Researcher: This site on a Bacillus IDEAL domain-containing protein is mostly beta strand, with hydrophobic side chains lying among lysines and a glutamate. A nanobody has to cover the greasy parts while accommodating the charges and the exposed backbone.

The target sequence is: MRNIVEGDWVEALGEVDRRMFHISGYVVKISEGEILVKTTKGKYTAVPKHWVKNLDVTITKDELKALIDLSLDIKDEHLFRMCVRDLQALQDK

The starting nanobody is: QVQLQESGGGLVQAGGSLRLSCAASGRTSSLNAMGWFRQAPGKEREFVATIIIVFDEEYYTDSVKGRFTISRDNAKNTVYLQMNSLKPDDTAVYYCAATSNLEFDPGDESDMNYWGQGTQVTVSS

Folding the sequences together gives this model.
Amino acid sequence: MRNIVEGDWVEALGEVDRRMFHISGYVVKISEGEILVKTTKGKYTAVPKHWVKNLDVTITKDELKALIDLSLDIKDEHLFRMCVRDLQALQDK
Amino acid sequence: QVQLQESGGGLVQAGGSLRLSCAASGRTSSLNAMGWFRQAPGKEREFVATIIIVFDEEYYTDSVKGRFTISRDNAKNTVYLQMNSLKPDDTAVYYCAATSNLEFDPGDESDMNYWGQGTQVTVSS
Repeated sequence: MRNIVEGDWVEALGEVDRRMFHISGYVVKISEGEILVKTTKGKYTAVPKHWVKNLDVTITKDELKALIDLSLDIKDEHLFRMCVRDLQALQDK
Repeated sequence: QVQLQESGGGLVQAGGSLRLSCAASGRTSSLNAMGWFRQAPGKEREFVATIIIVFDEEYYTDSVKGRFTISRDNAKNTVYLQMNSLKPDDTAVYYCAATSNLEFDPGDESDMNYWGQGTQVTVSS
């Protein structure tokens, strides 16, 4: 698995208090053993790097449009800008 | 189980500065973020600033950006709010808040599990 960098879309899976957590989102910040992820639900979570199962998460145009709508509803400018950037990148292919 | 204790509130003239402190005790290793909310008389409580623990990522409401700085002393489980260029509109009870939630919005009070009793900040003109 290649090195995780800020802006990567990731899928992570782990266990906390006997509950399984499936996290999808983009990497906001990286620390020594953890990453801070802005989830597709518009929230933040810190997860261990070893929870990351997929760095090449494919976000569809429809998923990006739904996240843009969410970001407008919750007034999350950063999520909005990231999703617009990625949607534009998909449309420029 | 976490207890939060605020200190540092008081009366200050417009343009002045205050530094609020929030000391956390109890099961503090479970905390993922700590921050400040404020409530002016007759208004709903509003987000001021939150810091995400470990990463030290700081989030501010627009009206305090550039004037307020949140910071953390991990060794003391203490969060600070440095308030500069204070305005009468900053007059409020300031509450320390924290969350142990795995997932949270740093500006959403409904994601905060623990609250202090509040400290009064009064800015005179």

Modeller: All structures and outcomes here are predictions, and none comes from measurement. Numbering is sequential along each chain, with no antibody scheme. Initially, binder CDR2 covers the region around target Leu36, while CDR3 lies along target Lys43, Tyr44 and Thr45.

Researcher: Is the V54R/E103Q/P106I candidate predicted to bind more strongly?

Modeller: No, it appears comparable. Binder Arg54 forms a salt bridge with target Glu34, which valine only grazed. Binder Gln103 adds target Thr45 to its Lys43 contact, and Ile106 replaces proline against target Tyr44. The contacts don't explain the lack of gain, and the starting design stays.

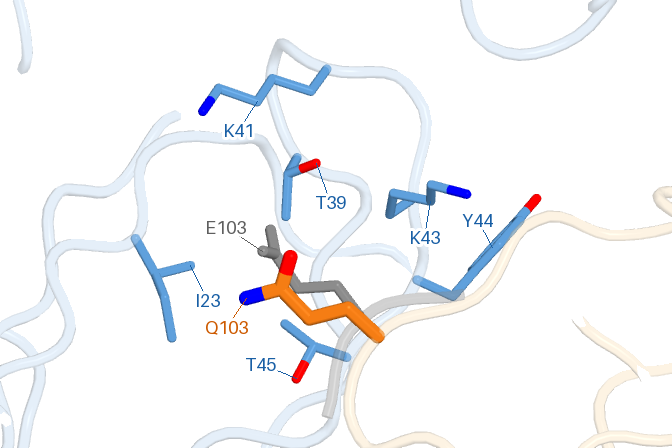
E103Q near target Lys43 and Thr45, with the old side chain gray, the new one orange and target residues blue. Only one of the repeated predictions is pictured each time, with dashes for its possible hydrogen bonds; some don't hold up in repeat predictions, and the text doesn't count them.

Researcher: In the model, does F55Y/E57Q/F104L tighten or loosen the complex?

Modeller: It loosens it greatly, leaving no reliable pose. Binder Phe55 had covered a patch around target Ile35, Leu36 and Ala46, Glu57 had paired with target Lys29, and Phe104 had rested against target Tyr44. Any of these substitutions could be responsible.

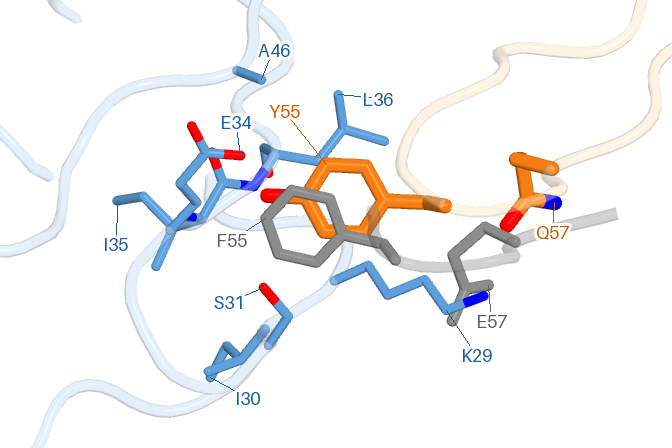
F55Y/E57Q with target Lys29, Ile35 and Leu36.

Researcher: How would predicted binding shift with F55A alone?

Modeller: It would probably not shift. Binder Ala55 keeps only target Lys29, but binder Val54 now meets target Glu34 and Ala46 and makes a backbone hydrogen bond to Ser31. That may compensate for the missing ring. Phe55 stays.

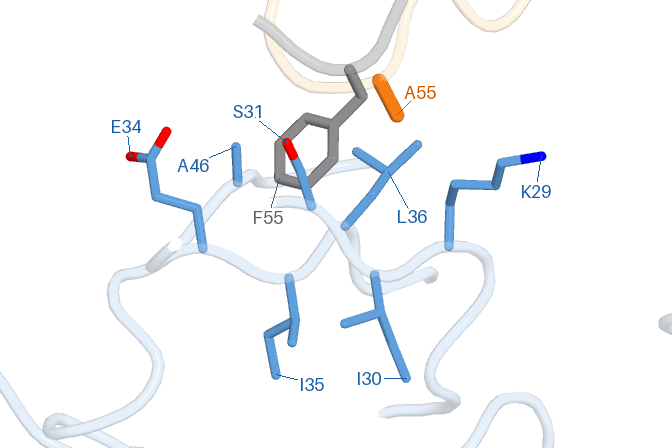
F55A with target Lys29, Leu36 and Ala46.

Researcher: Would V54A/F55A/F104Y hurt how the modelled binder sticks?

Modeller: Yes, it's predicted to hurt. Binder Ala55 touches only target Lys29 and Leu36, and Ala54 makes the backbone bond to target Ser31 without valine's compensating contacts. Binder Tyr104 preserves the contacts with target Tyr44. Shrinking both CDR2 residues may leave too little coverage, though that isn't isolated.

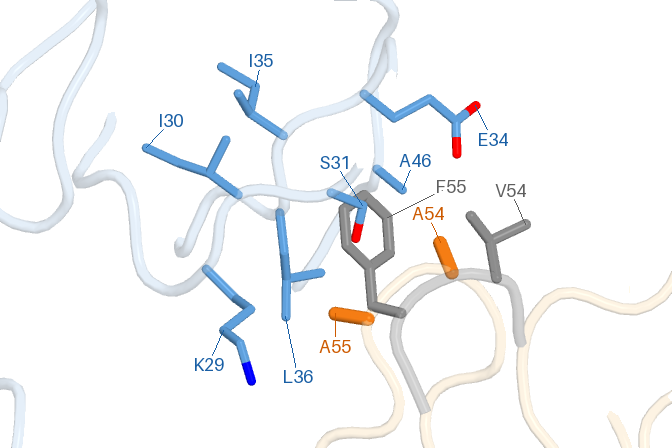
V54A/F55A with target Ser31, Glu34 and Leu36.

Researcher: Does Y59E/L102A/P106G improve predicted binding, or is it a liability?

Modeller: Neither; it looks neutral. Binder Glu59 retains tyrosine's contacts with target Tyr44 and adds a salt bridge to Lys38. Binder Ala102 loses target Phe21 while keeping its backbone bond to Thr45, and Gly106 lets go of target Tyr44. Gains and losses may cancel, and nothing is carried forward.

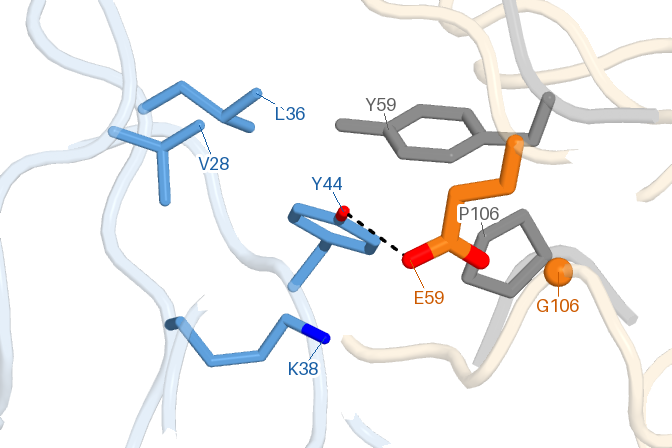
Y59E/P106G with target Lys38 and Tyr44.

Researcher: Going by the predictions, is V54R alone worth pursuing?

Modeller: Yes, it should bind better. Binder Val54 only brushed target Ser31 and Glu34, whereas the long, positive arginine forms a salt bridge with Glu34, the likely source of the gain. Its earlier companions, E103Q/P106I, may have masked that benefit. This becomes the best design so far.

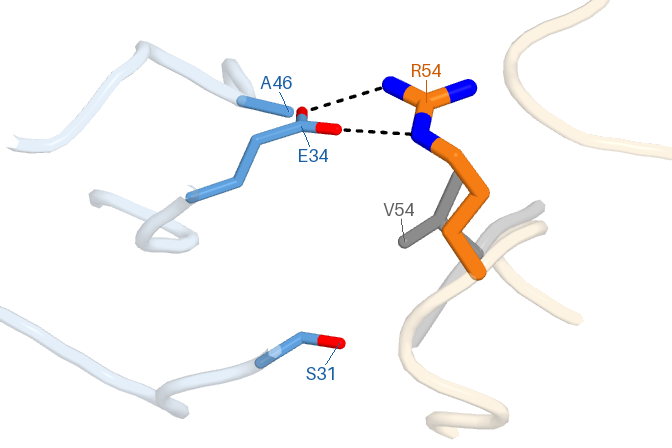
V54R with target Ser31, Glu34 and Ala46.

Researcher: Is R54A/L102F/P106F predicted to bind more strongly than that?

Modeller: No, it appears comparable. Binder Ala54 gives up the salt bridge, and Phe106 stays against target Tyr44. Where binder Leu102 lay against target Phe21, phenylalanine also reaches Val16, Ile23, Val47 and Trp51. Covering that hydrophobic cluster may offset the lost bridge. Arg54 stays.

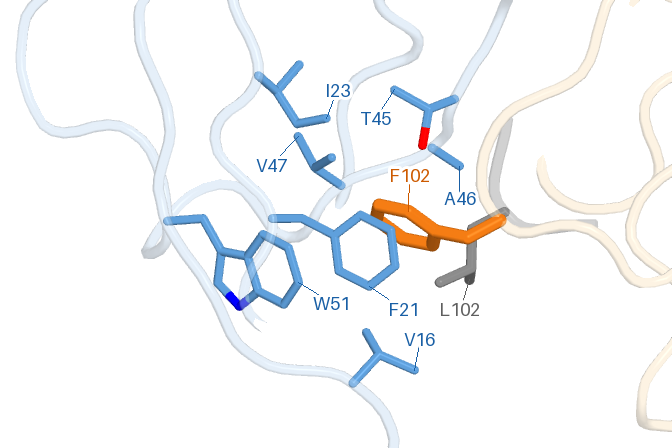
L102F among target Val16, Phe21, Ile23, Val47 and Trp51.

Researcher: Does I52Y tighten or loosen the modelled complex?

Modeller: It loosens it greatly. Binder Ile52 touched both target Leu36 and Tyr44, but tyrosine keeps only Leu36. Binder Phe104 also loses its packing against target Tyr44, suggesting that the larger ring disrupts a snug junction.

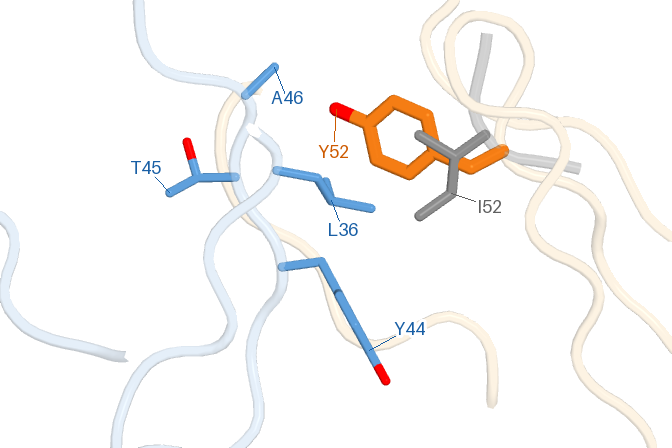
I52Y with target Leu36 and Tyr44.

Researcher: How would predicted binding shift with P106F alone?

Modeller: It would probably not shift. Binder Phe106 leans on target Tyr44 as proline did, and its extra bulk finds no new partner. Proline stays.

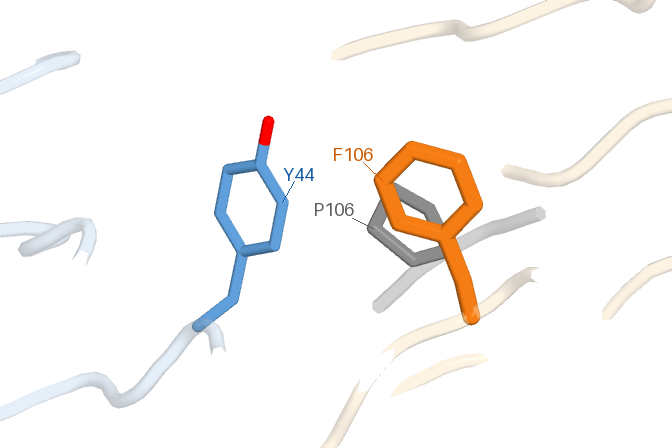
P106F beside target Tyr44.

Researcher: Would I52L/F55I/F104R hurt predicted binding?

Modeller: Yes, badly, and no dependable pose emerges. The original binder residues all covered hydrophobic surface around target Leu36 or Tyr44. Reshaping that cover while adding a charge may spoil the fit, but the effects can't be separated.

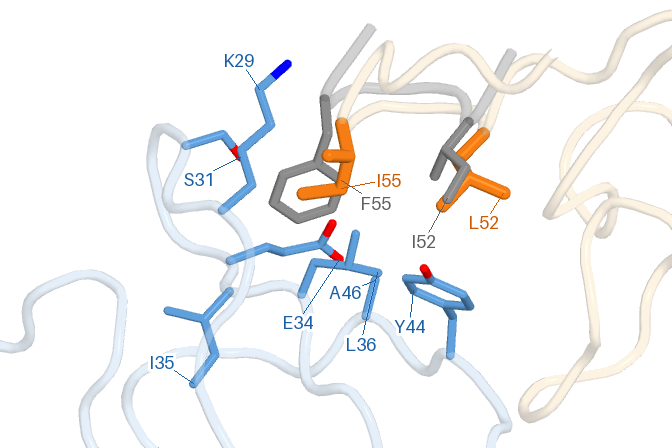
I52L/F55I with target Leu36, Tyr44 and Ala46.

Researcher: Does F55P/Y59D/F104Y improve modelled binding, or is it a liability?

Modeller: It's a predicted liability. Binder Pro55 keeps target Lys29, Ser31 and Leu36 but misses the rest of the patch. Binder Asp59 hardly reaches target Tyr44, although Tyr104 maintains its contacts there. A new backbone bond from binder Asp56 to target Lys29 apparently doesn't make up the difference.

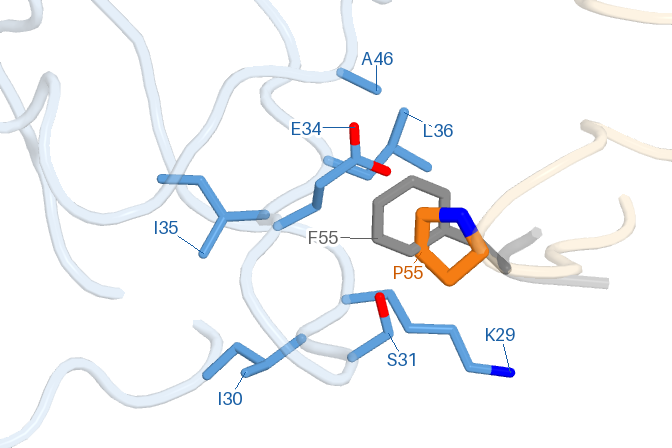
F55P with target Lys29, Ser31 and Leu36.

Researcher: With Arg54 in place, is F55A worth pursuing?

Modeller: No, it's predicted to bind far worse. Binder Ala55 keeps only target Leu36 and a backbone bond to Lys29, and binder Phe104 no longer nestles against target Tyr44. Perhaps arginine can't compensate as valine did. A substitution tolerated in one sequence can be costly in another.

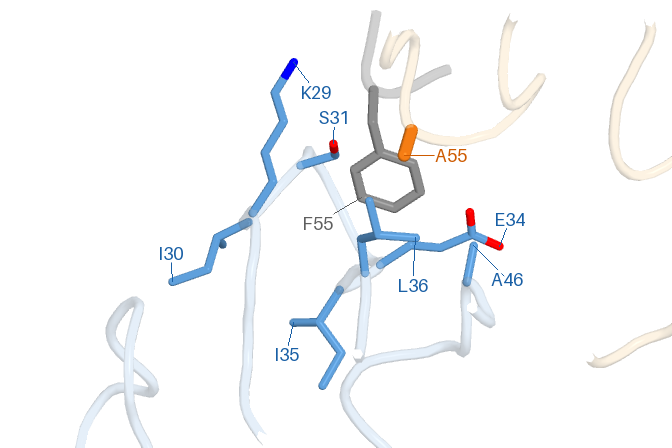
F55A with target Lys29, Ile35 and Leu36.

Researcher: Is N32E/L102F/F104Y predicted to bind more strongly?

Modeller: Yes, it appears to, and it becomes the best design so far. Binder Phe102 again extends from target Phe21 across the hydrophobic cluster. Binder Tyr104 keeps the backbone pairing and side-chain contact with target Tyr44, and Glu32 in CDR1 skims target Ala46, where asparagine had no steady contact. Phe102 is a plausible contributor, but no candidate isolates it.

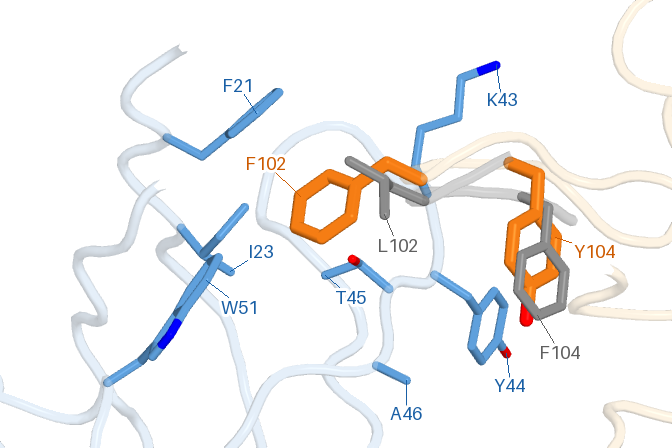
L102F/F104Y with target Phe21, Ile23, Tyr44 and Trp51.

Researcher: In this background, does F55A tighten or loosen the modelled complex?

Modeller: It loosens it greatly. Binder Ala55 retains only target Lys29, and binder Glu57 loses target Leu36. Binder Arg54 picks up target Ala46, but neither that nor the broader CDR3 coverage seems to replace the ring.

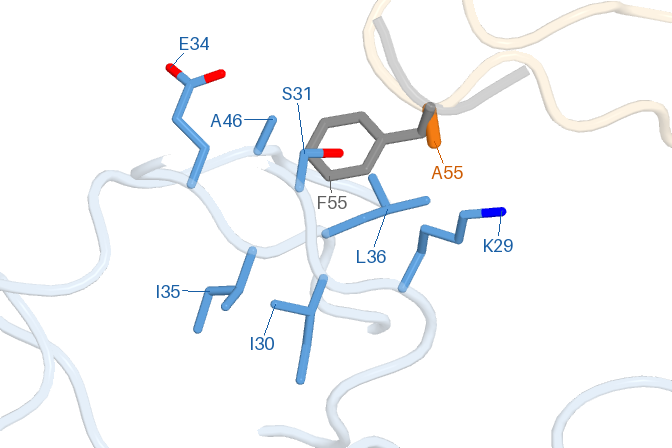
F55A with target Lys29, Leu36 and Ala46.

Researcher: How would predicted binding shift with I53R/F55A/P106F?

Modeller: It would likely weaken sharply, and the pose becomes uncertain. Binder Ile53 had no steady target contact, and P106F was neutral earlier. Removing binder Phe55 from the target's Leu36 patch could suffice, so this says little about Arg53.

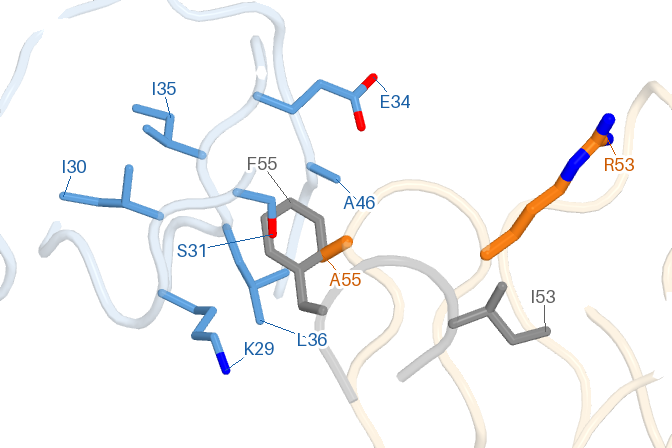
I53R/F55A with target Ile35, Leu36 and Ala46.

Researcher: Would R54G/F102W/D111N hurt how the modelled binder sticks?

Modeller: Yes, it's predicted to hurt badly. Binder Gly54 loses the bridge to target Glu34 and the backbone bond to Ser31. Binder Asn111 reduces the salt bridge with target Lys43 to a hydrogen bond. Binder Trp102, though larger than phenylalanine, loses target Val16, Val47 and Trp51. Each could contribute.

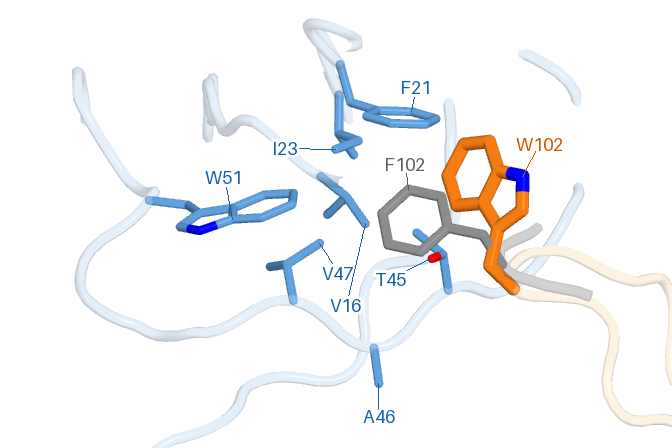
F102W with target Val16, Phe21, Val47 and Trp51.

Researcher: Does I52N/R54N/Y104A improve predicted binding, or is it a liability?

Modeller: It's a severe predicted liability, with no trustworthy pose. The substitutions remove the binder's hydrophobic cover for target Leu36 and Tyr44, along with the charge that paired with target Glu34. Their individual costs are unknown.

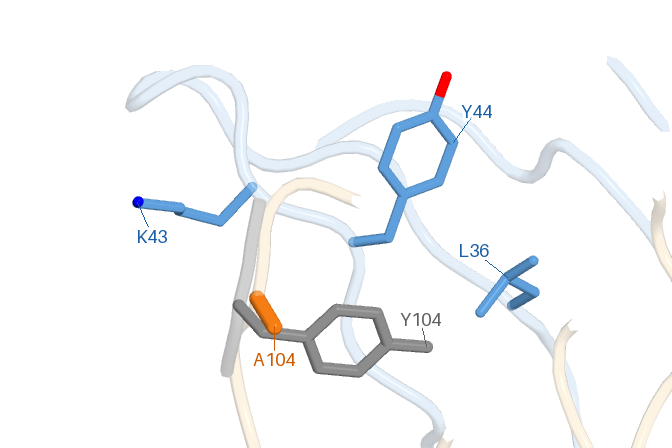
Y104A with target Leu36, Lys43 and Tyr44.

Researcher: By prediction, is F55I/E103N/Y104W worth pursuing?

Modeller: No, it should bind far worse, and its placement is unresolved. Binder Glu103 touched the target only lightly, so I suspect the changes to binder Phe55 and Tyr104, whose rings fitted against target Leu36 and Tyr44 respectively.

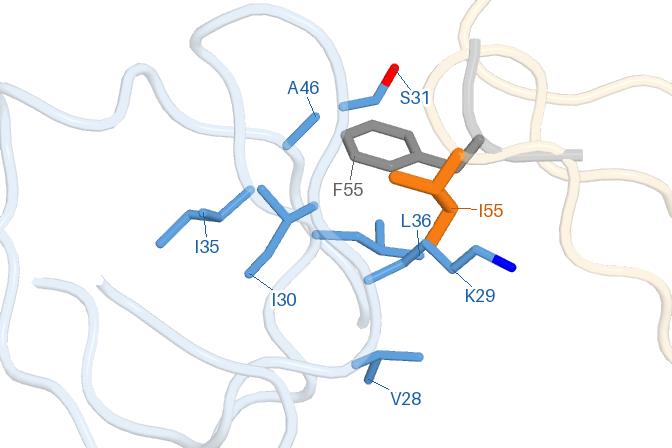
F55I, overlaid on the earlier design's pose, with target Lys29, Leu36 and Ala46.

Researcher: Is E103Y/Y104N/D105L predicted to bind more strongly?

Modeller: No, it appears to bind far more weakly. Binder Tyr103 reaches target Phe21. Binder Asn104 keeps its backbone bond to target Tyr44 but loses the ring's packing, while Leu105, formerly a peripheral aspartate, now engages Tyr44. Binder Phe102 loses target Val47 and shifts its backbone bond from Thr45 to Ala46, and binder Tyr59 loses its hydrogen bond to target Tyr44. The loop seems to rearrange unfavorably.

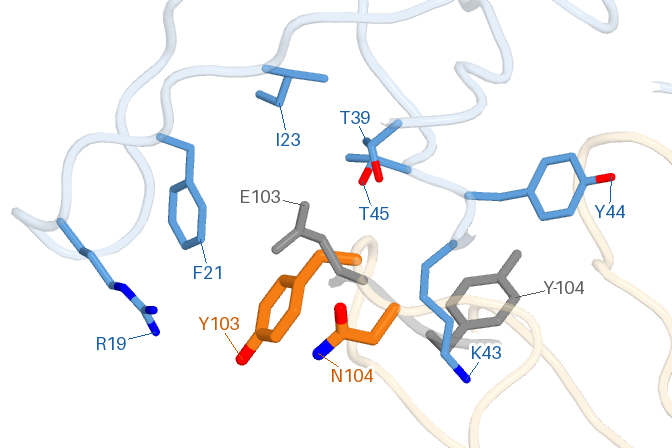
E103Y/Y104N with target Phe21, Tyr44 and Thr45.

Researcher: Which design comes out best overall?

Modeller: The one carrying N32E/V54R/L102F/F104Y. It's predicted to bind far better than the start, with moderate confidence in its interface.

Its sequence is: QVQLQESGGGLVQAGGSLRLSCAASGRTSSLEAMGWFRQAPGKEREFVATIIIRFDEEYYTDSVKGRFTISRDNAKNTVYLQMNSLKPDDTAVYYCAATSNFEYDPGDESDMNYWGQGTQVTVSS

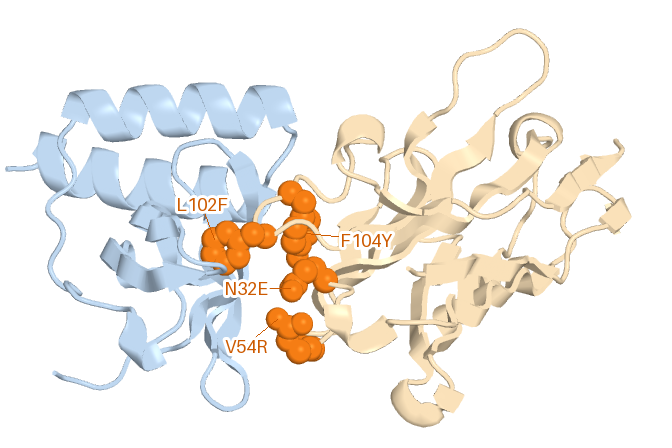
The final complex, with the target pale blue, the binder pale orange and side chains that differ from the start as orange spheres.

Researcher: What does this target want from a binder?

Modeller: The predictions favor well-fitted hydrophobic side chains with complementary charges nearby. In binder CDR2, that means compact Ile52 against target Leu36 and Tyr44, Phe55 over the Leu36 patch, and Arg54 paired with target Glu34. In binder CDR3, they favor Phe102 in the cluster around target Phe21, phenylalanine or tyrosine at 104 against target Tyr44, and backbone bonds to target Tyr44 and Thr45.

Binder Glu57 and Asp111 pair with target Lys29 and Lys43, and binder Tyr59 hydrogen-bonds to target Tyr44, although none was changed alone. Binder position 106 looks tolerant, and Glu32's contribution is unclear.

The predictions argue against a bulky ring at binder position 52 and against stripping Phe55 when Arg54 is present. Tryptophan at 102 and anything but phenylalanine or tyrosine at 104 also look risky, though those appeared only in combinations.